Mutating a minibinder against a SnoaL-like protein

The binder covers a patch on a bacterial SnoaL-like domain-containing protein. A target helix presents tyrosines, a histidine and charged side chains, while neighbouring strands and loops add hydrophobic and small polar residues.

Target sequence: MSTAATDEAAVRELHRGFIDANKVGDVAFLKAHMVPGDKLIWDNLNKSVYIGLDHICRLWEYLRYVSGGVPAQVEVWDEQVHVVGDLAWVHAMMRFQADFGPVGKVDMPSRETEIWQRIDGEWKMVHFHCSIHEPEGAEGGL

Starting binder, 86 residues: EEVTIDSFARKLAEKFLEDEEDKKKAREALNMSDEDAFIALAEVVASQKKKGNHMFNDRKQFDYLRKKNQFPKDSEVFKKAMEILK

Computed backbone of the complex, before any changes:
Amino acid sequence: MSTAATDEAAVRELHRGFIDANKVGDVAFLKAHMVPGDKLIWDNLNKSVYIGLDHICRLWEYLRYVSGGVPAQVEVWDEQVHVVGDLAWVHAMMRFQADFGPVGKVDMPSRETEIWQRIDGEWKMVHFHCSIHEPEGAEGGL
Amino acid sequence: EEVTIDSFARKLAEKFLEDEEDKKKAREALNMSDEDAFIALAEVVASQKKKGNHMFNDRKQFDYLRKKNQFPKDSEVFKKAMEILK
């Protein structure tokens, strides 16, 4: 018995689970909640595009290895969740801070978008996009 | 686990690679000298880049491994690895 309010709550909980998974590189969360195969399109903060669930899982495994098990700090705010039938999208402001050891420290204020699709009764993420949120004045507001 | 030539080779073979040929090369690096392994792993990472599997900040990774193994920045081993990763 799905309603728009019930669906919004479900997607909001998945979004929060995703943020928690991102802190620790929880690949099991990705495998459980992302669409399998190459339908998943992931626009990562490092300007790379990762096509496919297996590809982003390998990135998260690598990042977990170089971090030495130190979790990232992830803050989110101004979260918006919108549901239309079997599609939903999430937008949030994010600050991602991590120490990836040999490959450096990251402190990146950003904007993120998630697109979720109900597939066989389950919400799966089909798209992730993250871009740097530059300080005001860097580009004059264009 | 500490990031070393050996641990990186094992993780490449076990976790980070899709292609069996590249996995084999990573495993073979475990039986090489540090200099030969350093080059072999640069070749594996470069192969992944050609296939679209971009490692996060590969130049910093190899600079870290260089320092850990006391290869000077002007050493032939480091210059060769950087050319391979180019």
């Amino acid at each position: 018995m799905s309603t728009a309010a019930t669906d919004e709550a479900a997607v909001r909980e998945l979004h929060r689970g995703f943020i928690d998974a991102n802190k620790v590189g929880d690949v099991a969360f990705l495998k459980a909640h992302m669409v399998p195969g190459d339908k998943l399109i992931w626009d990562n903060l490092n300007k790379s595009v990762y096509i496919g669930l297996d590809h982003i899982c390998r990135l998260w495994e690598y990042l977990r290895y170089v971090s030495g098990g130190v979790p990232a700090q992830v803050e989110v705010w101004d979260e918006q969740v919108h549901v239309v039938g079997d599609l939903a999208w999430v937008h949030a402001m994010m600050r991602f801070q991590a120490d990836f050891g040999p490959v450096g420290k990251v402190d990146m204020p950003s904007r993120e978008t998630e697109i979720w699709q109900r597939i066989d009764g389950e919400w799966k993420m089909v798209h992730f996009h993250c871009s740097i949120h530059e300080p005001e004045g860097a580009e004059g507001g264009l | 686990e500490e990031v070393t030539i050996d641990s990186f080779a094992r993780k490449l073979a076990e976790k980070f690679l899709e292609d069996e040929e590249d996995k084999k090369k990573a495993r073979e690096a475990l039986n090489m000298s540090d200099e030969d392994a350093f080059i072999a792993l640069a070749e594996v990472v470069a192969s992944q880049k050609k296939k679209g599997n971009h490692m996060f900040n590969d130049r910093k990774q190899f600079d870290y491994l260089r320092k850990k193994n006391q290869f000077p920045k002007d050493s032939e081993v480091f210059k060769k690895a950087m050319e391979i990763l180019k």

All structures and binding outcomes here are predictions, with no measurements behind them.

Initially, the binder's first helix lies against target Glu61, Tyr62 and Tyr65. The binder loop from Gly52 to Asn57 runs from target His55 to Val103, and the fourth helix meets target Tyr62, Pro102 and Val103. Each design is made from, and compared with, the best so far, called the working design.

K11F/K15N/Q61F/Y64K gives a large predicted loss. Binder Phe11 spreads over target Glu61, Tyr62 and Tyr65, while binder Phe61 trades a hydrogen bond to target Tyr62 for hydrophobic packing. The added contact does not pay, though no single mutation can be blamed.

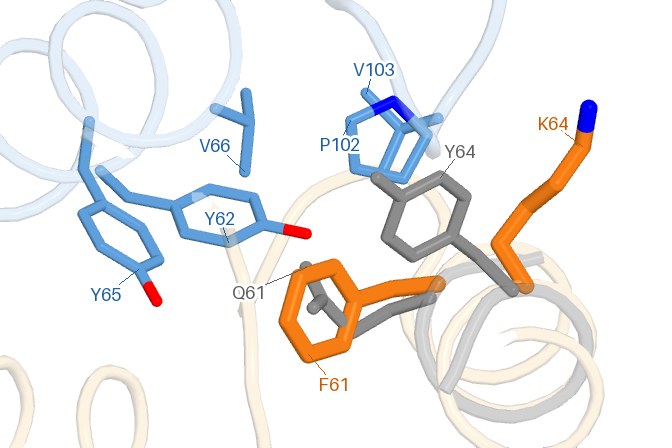
Q61F/Y64K near target Tyr62, Tyr65 and Pro102, with old side chains gray, new ones orange and target residues blue. These views use one predicted model apiece and draw its polar contacts as dashes; the text goes by what most predictions agree on, which may be fewer bonds.

F8Y/K11Y/N53W/M55L ranks far lower. Binder Trp53 lies across target Tyr50, His55, Arg58 and Leu59 but lacks the asparagine's hydrogen bond to His55. Binder positions 8 and 16 also leave target Tyr65, so the larger rings may be disturbing the fit.

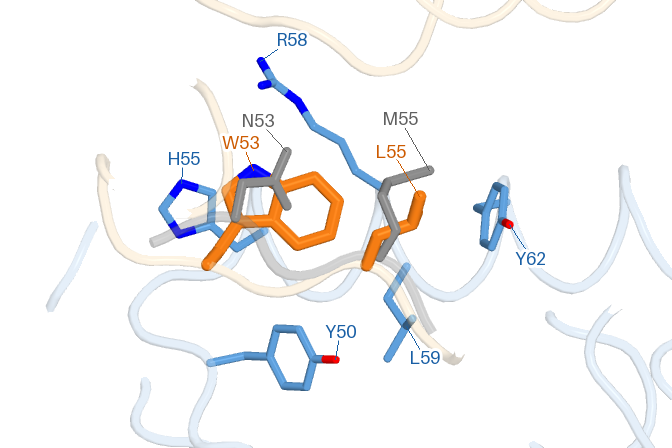
N53W/M55L beside target Tyr50, His55, Arg58 and Tyr62.

With F56L/Y64H, computed binding goes down. Binder Phe56 nestles among target Asn46, Tyr62, Leu63, Phe100 and Val103, whereas leucine only grazes Tyr62. Binder His64 keeps the contact with target Pro102, making position 56 the likelier cause.

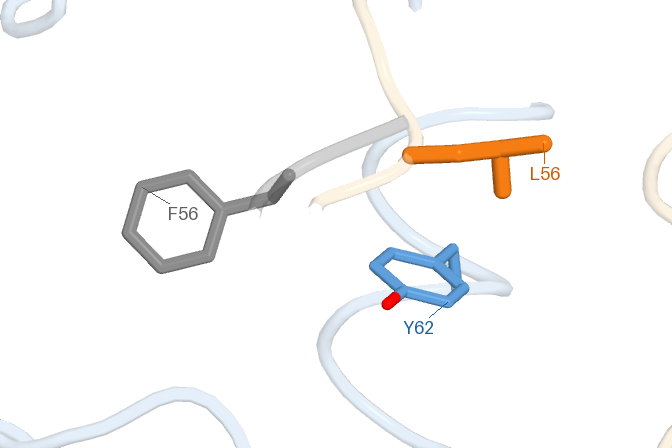
F56L by target Tyr62, with the old binder overlaid on the new pose.

N53R/K60N is a poorer predicted binder. Binder Asn60 adds a hydrogen bond to the backbone of target Val103, but Arg53 gives up the one to target His55, and binder Phe56 slips off target Tyr62.

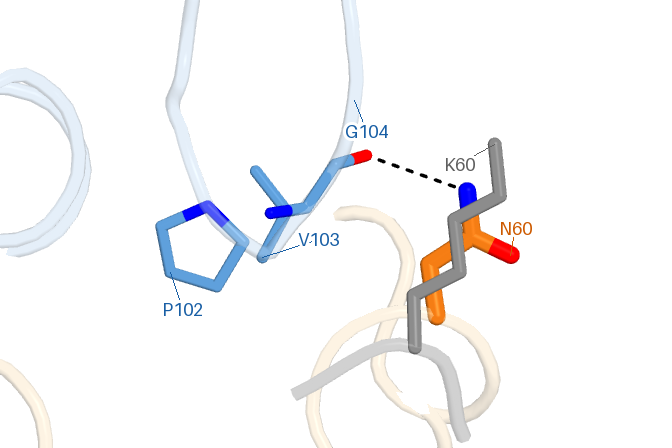
K60N with target Pro102, Val103 and Gly104.

F56Q alone scores far below the working design. The binder can no longer be placed reliably, which suggests that this version depends on the phenylalanine as a hydrophobic anchor.

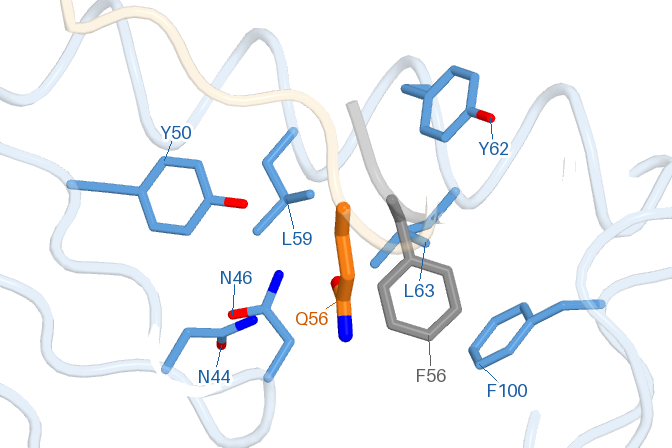
F56Q among target Asn44, Asn46, Tyr62 and Phe100.

V3M/M55L brings a predicted loss. Both new side chains keep their old partners, but binder Phe8 stops packing against target Tyr65, perhaps disturbed by the longer methionine.

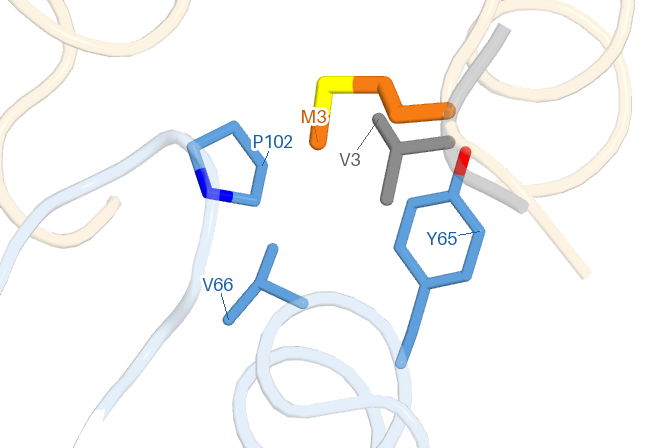
V3M near target Tyr65, Val66 and Pro102.

F16I sends computed binding sharply down. Binder Phe16 spans target Glu61, Tyr62 and Tyr65, while isoleucine reaches only Tyr62. A short, branched side chain apparently cannot replace the broad ring.

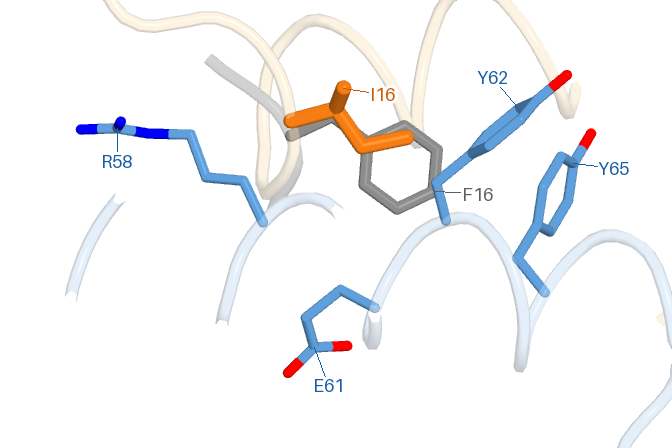
F16I facing target Glu61, Tyr62 and Tyr65.

V3Y/H54S ranks lower. Binder Tyr3 extends to target Val66, and binder Ser54 hydrogen-bonds to target Ser48. Yet, as with methionine at position 3, binder Phe8 loses its packing against target Tyr65.

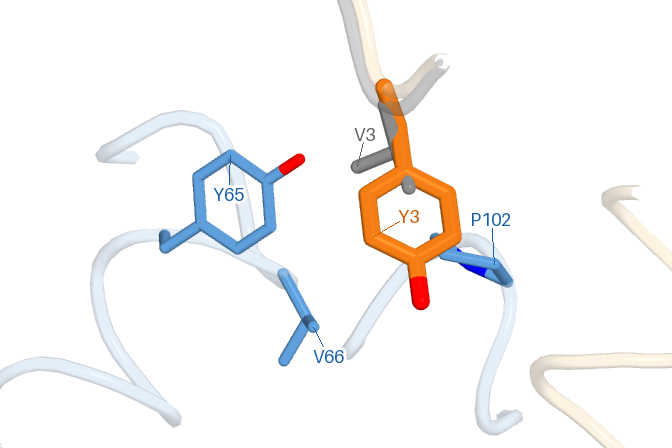
V3Y beside target Tyr65, Val66 and Pro102.

E2D scores below the working design. Either acid merely brushes target Tyr65. Binder Phe8 again loses its packing there, though the contacts do not show why.

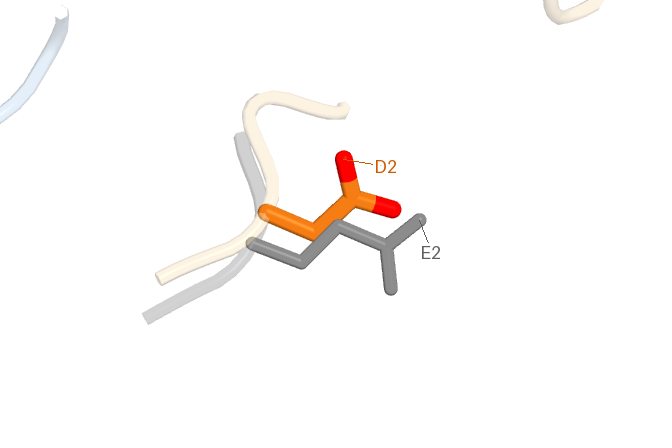
E2D, with no target residue close enough to draw.

V3T/F56L produces a large predicted loss. There is no dependable bound arrangement to inspect, but the result agrees with the earlier replacements of binder Phe56.

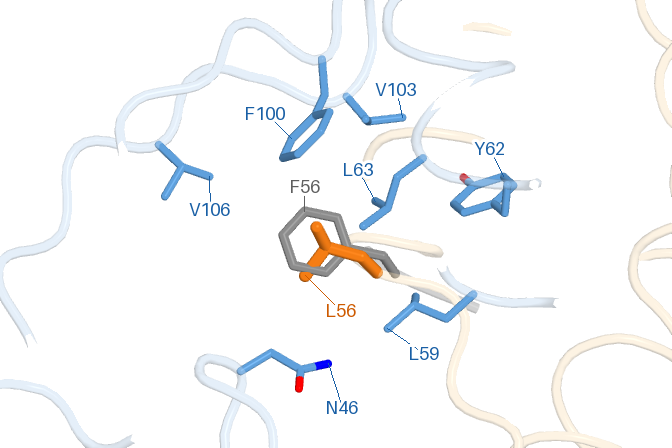
F56L among target Asn46, Tyr62, Leu63 and Phe100.

With N57G, computed binding goes up, and this becomes the working design. Binder Asn57 hydrogen-bonds to the backbone of target Val103, whereas glycine bonds through its own backbone to target Tyr62. Glycine's flexibility probably lets the loop resettle: binder Met55 now covers target Tyr50, Arg58, Leu59 and Tyr62, while binder Phe56 retains only Tyr62.

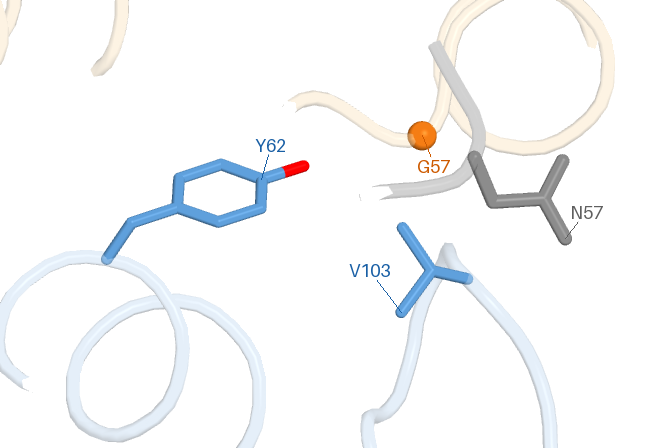
N57G with target Tyr62 and Val103.

K11F/M55L/F56Q/Q61L ranks higher, and all four mutations are carried forward. Binder Gln56 hydrogen-bonds to target Asn46 and, through its backbone, to Tyr62. Binder Phe11 takes over target Glu61, Tyr62 and Tyr65 as binder Phe16 moves to target Arg58, and binder Leu61 rests against target Pro102. F56Q, so costly before, may be tolerated because Gly57 has reseated the loop or because the accompanying mutations compensate.

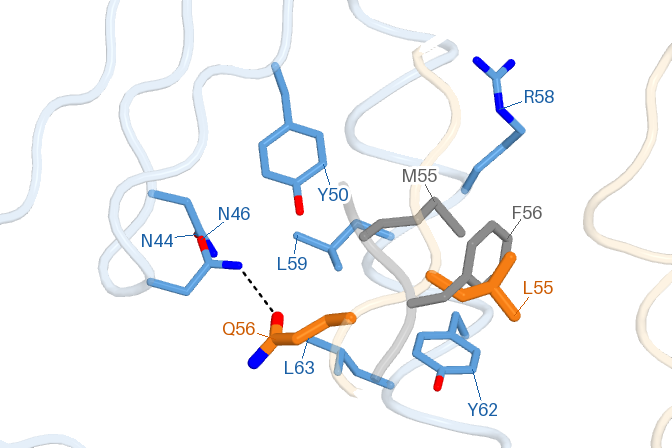
F56Q/M55L near target Asn44, Asn46, Tyr50 and Tyr62.

F11M/L55A makes a poorer predicted binder. Binder Met11 holds target Tyr62 and Tyr65 but misses Glu61. Binder Ala55 still meets target Tyr62, with less surface to offer, and either change could contribute.

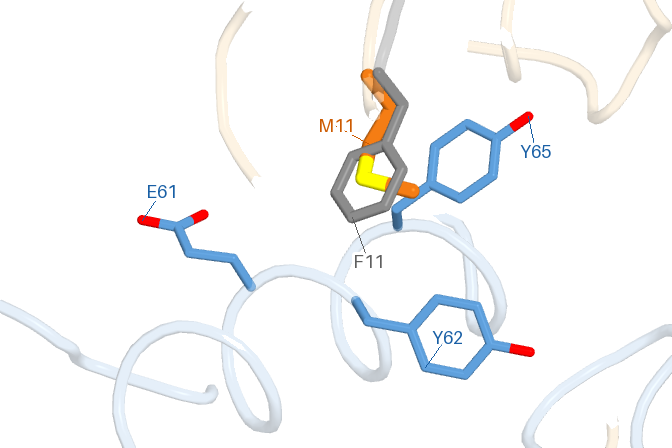
F11M facing target Glu61, Tyr62 and Tyr65.

F11R is a predicted loss. Arginine keeps only target Tyr65, and binder Phe16 returns to its original partners. This single mutation supports phenylalanine at position 11, plausibly because its flat, nonpolar face suits the tyrosines.

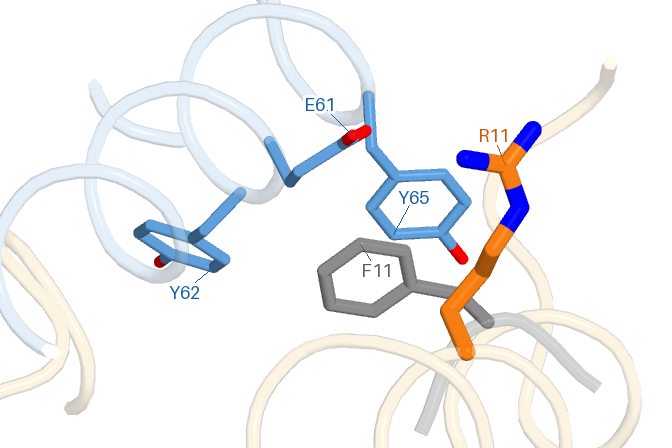
F11R beside target Glu61, Tyr62 and Tyr65.

For F11Y/L55S/Q56F/L61F, computed binding drops steeply. Binder Tyr11 reaches only target Tyr65, and binder Ser55 exchanges packing against target Tyr62 for a hydrogen bond to Tyr50. Restoring binder Phe56 forfeits the bond to target Asn46 without recovering the original hydrophobic seat.

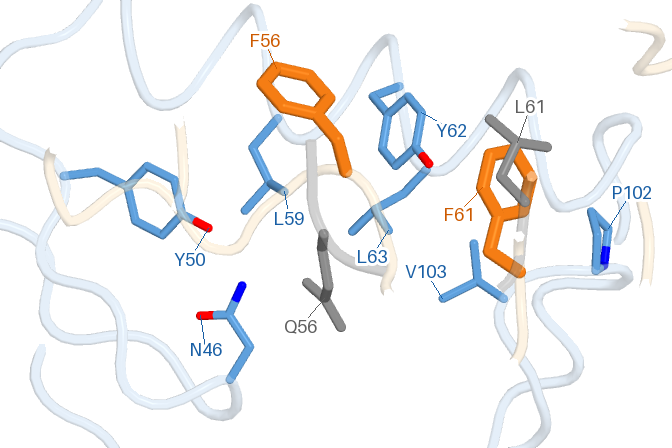
Q56F/L61F with target Asn46, Tyr62, Pro102 and Val103.

L17A/K24E scores above the working design and replaces it. The backbones of binder Ala17 and Phe16 now hydrogen-bond to target Arg58, while binder Glu18 trades its salt bridge with that arginine for a hydrogen bond to target His55. Phe16 also regains target Tyr62. Binder position 24 makes no lasting contact before or after, so L17A is the likelier cause, though it is not tested alone.

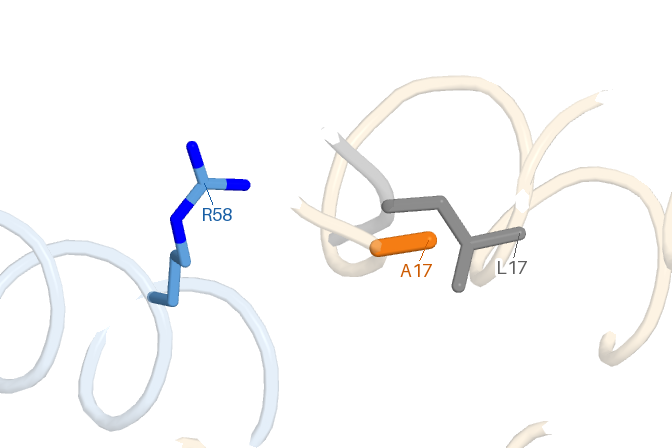
L17A next to target Arg58.

T4L/N53Y ranks much lower. Binder position 4 stays peripheral, while Tyr53 adds contact with target Arg58. Binder Glu18 loses its bond to target His55 and binder Phe16 leaves target Tyr62, suggesting that the ring crowds this region.

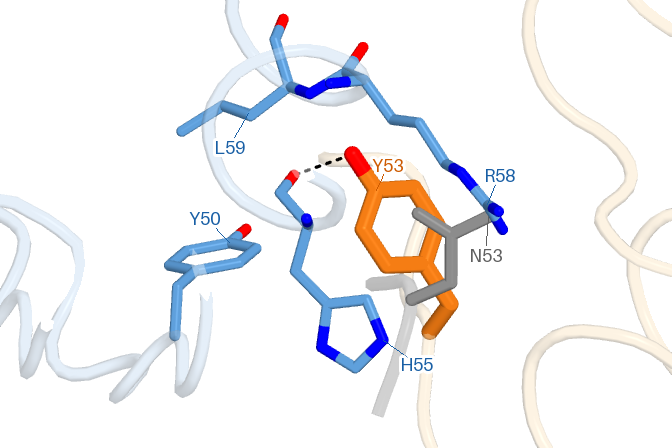
N53Y among target Tyr50, His55, Arg58 and Leu59.

F11I/K15R/G52A/L55R is a far poorer predicted binder. Binder Ile11 keeps only target Tyr65, binder Ala52 loses the backbone bond to target His55, and binder Arg55 hardly reaches target Tyr62. New packing between binder Arg15 and target Glu61 evidently does not compensate.

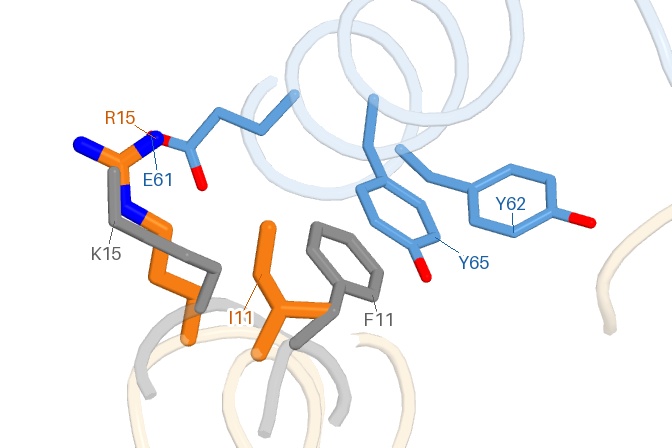
K15R/F11I facing target Glu61, Tyr62 and Tyr65.

K51R/Y64F leaves computed binding about level and is not carried forward. Binder position 51 still only skims target His55, and either ring at position 64 rests on target Pro102, so the hydroxyl seems dispensable.

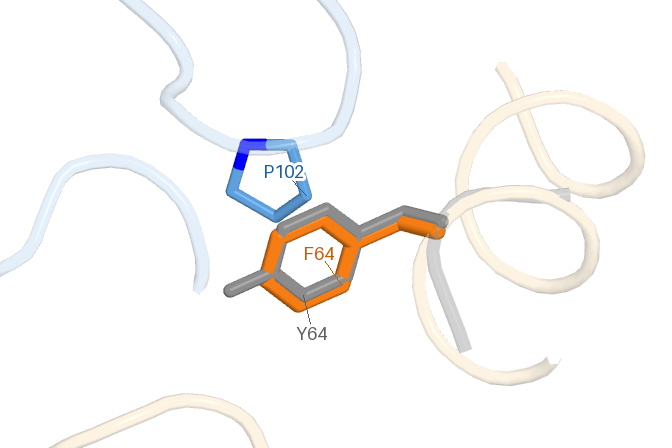
Y64F beside target Pro102.

The best design carries K11F/L17A/K24E/M55L/F56Q/N57G/Q61L. It ranks far above the start, and its interface is predicted with confidence.

Final sequence: EEVTIDSFARFLAEKFAEDEEDKEKAREALNMSDEDAFIALAEVVASQKKKGNHLQGDRKLFDYLRKKNQFPKDSEVFKKAMEILK

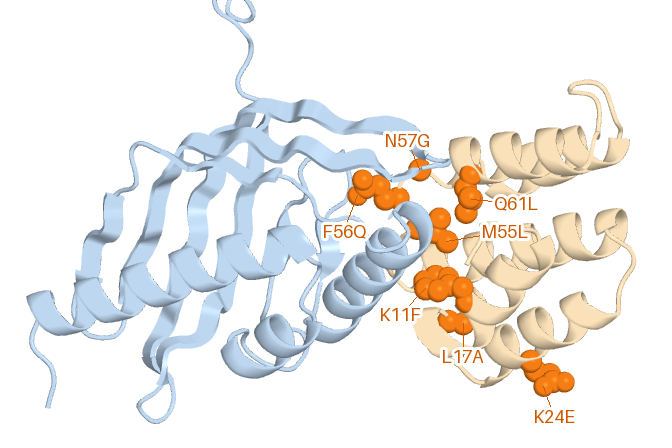
The final complex, with the target pale blue, the binder pale orange and side chains that differ from the start as orange spheres.

The predictions favor a binder that covers target Tyr62 and Tyr65 with broad nonpolar rings, here binder Phe8, Phe11 and Phe16, supported by Val3 and Leu55. Target His55 and Arg58 are best met with hydrogen bonds, from binder Glu18 and the backbone at positions 16, 17 and 52. Target Pro102 and Val103 accept packing from binder Lys60, Leu61 and a ring at position 64.

In the binder loop, the predictions favor glycine at 57, while the choice at 56 depends on context: phenylalanine in the starting arrangement, and glutamine facing target Asn44 and Asn46 in the final one. They argue against isoleucine at binder position 16 and arginine at 11. Less certainly, since these changes come in combination, they also disfavor bulky residues at binder positions 3 and 53, small or charged ones at 55, and replacing Gly52. Extra contact is often a poor bargain when it comes at the expense of a neighbour's packing or hydrogen bond.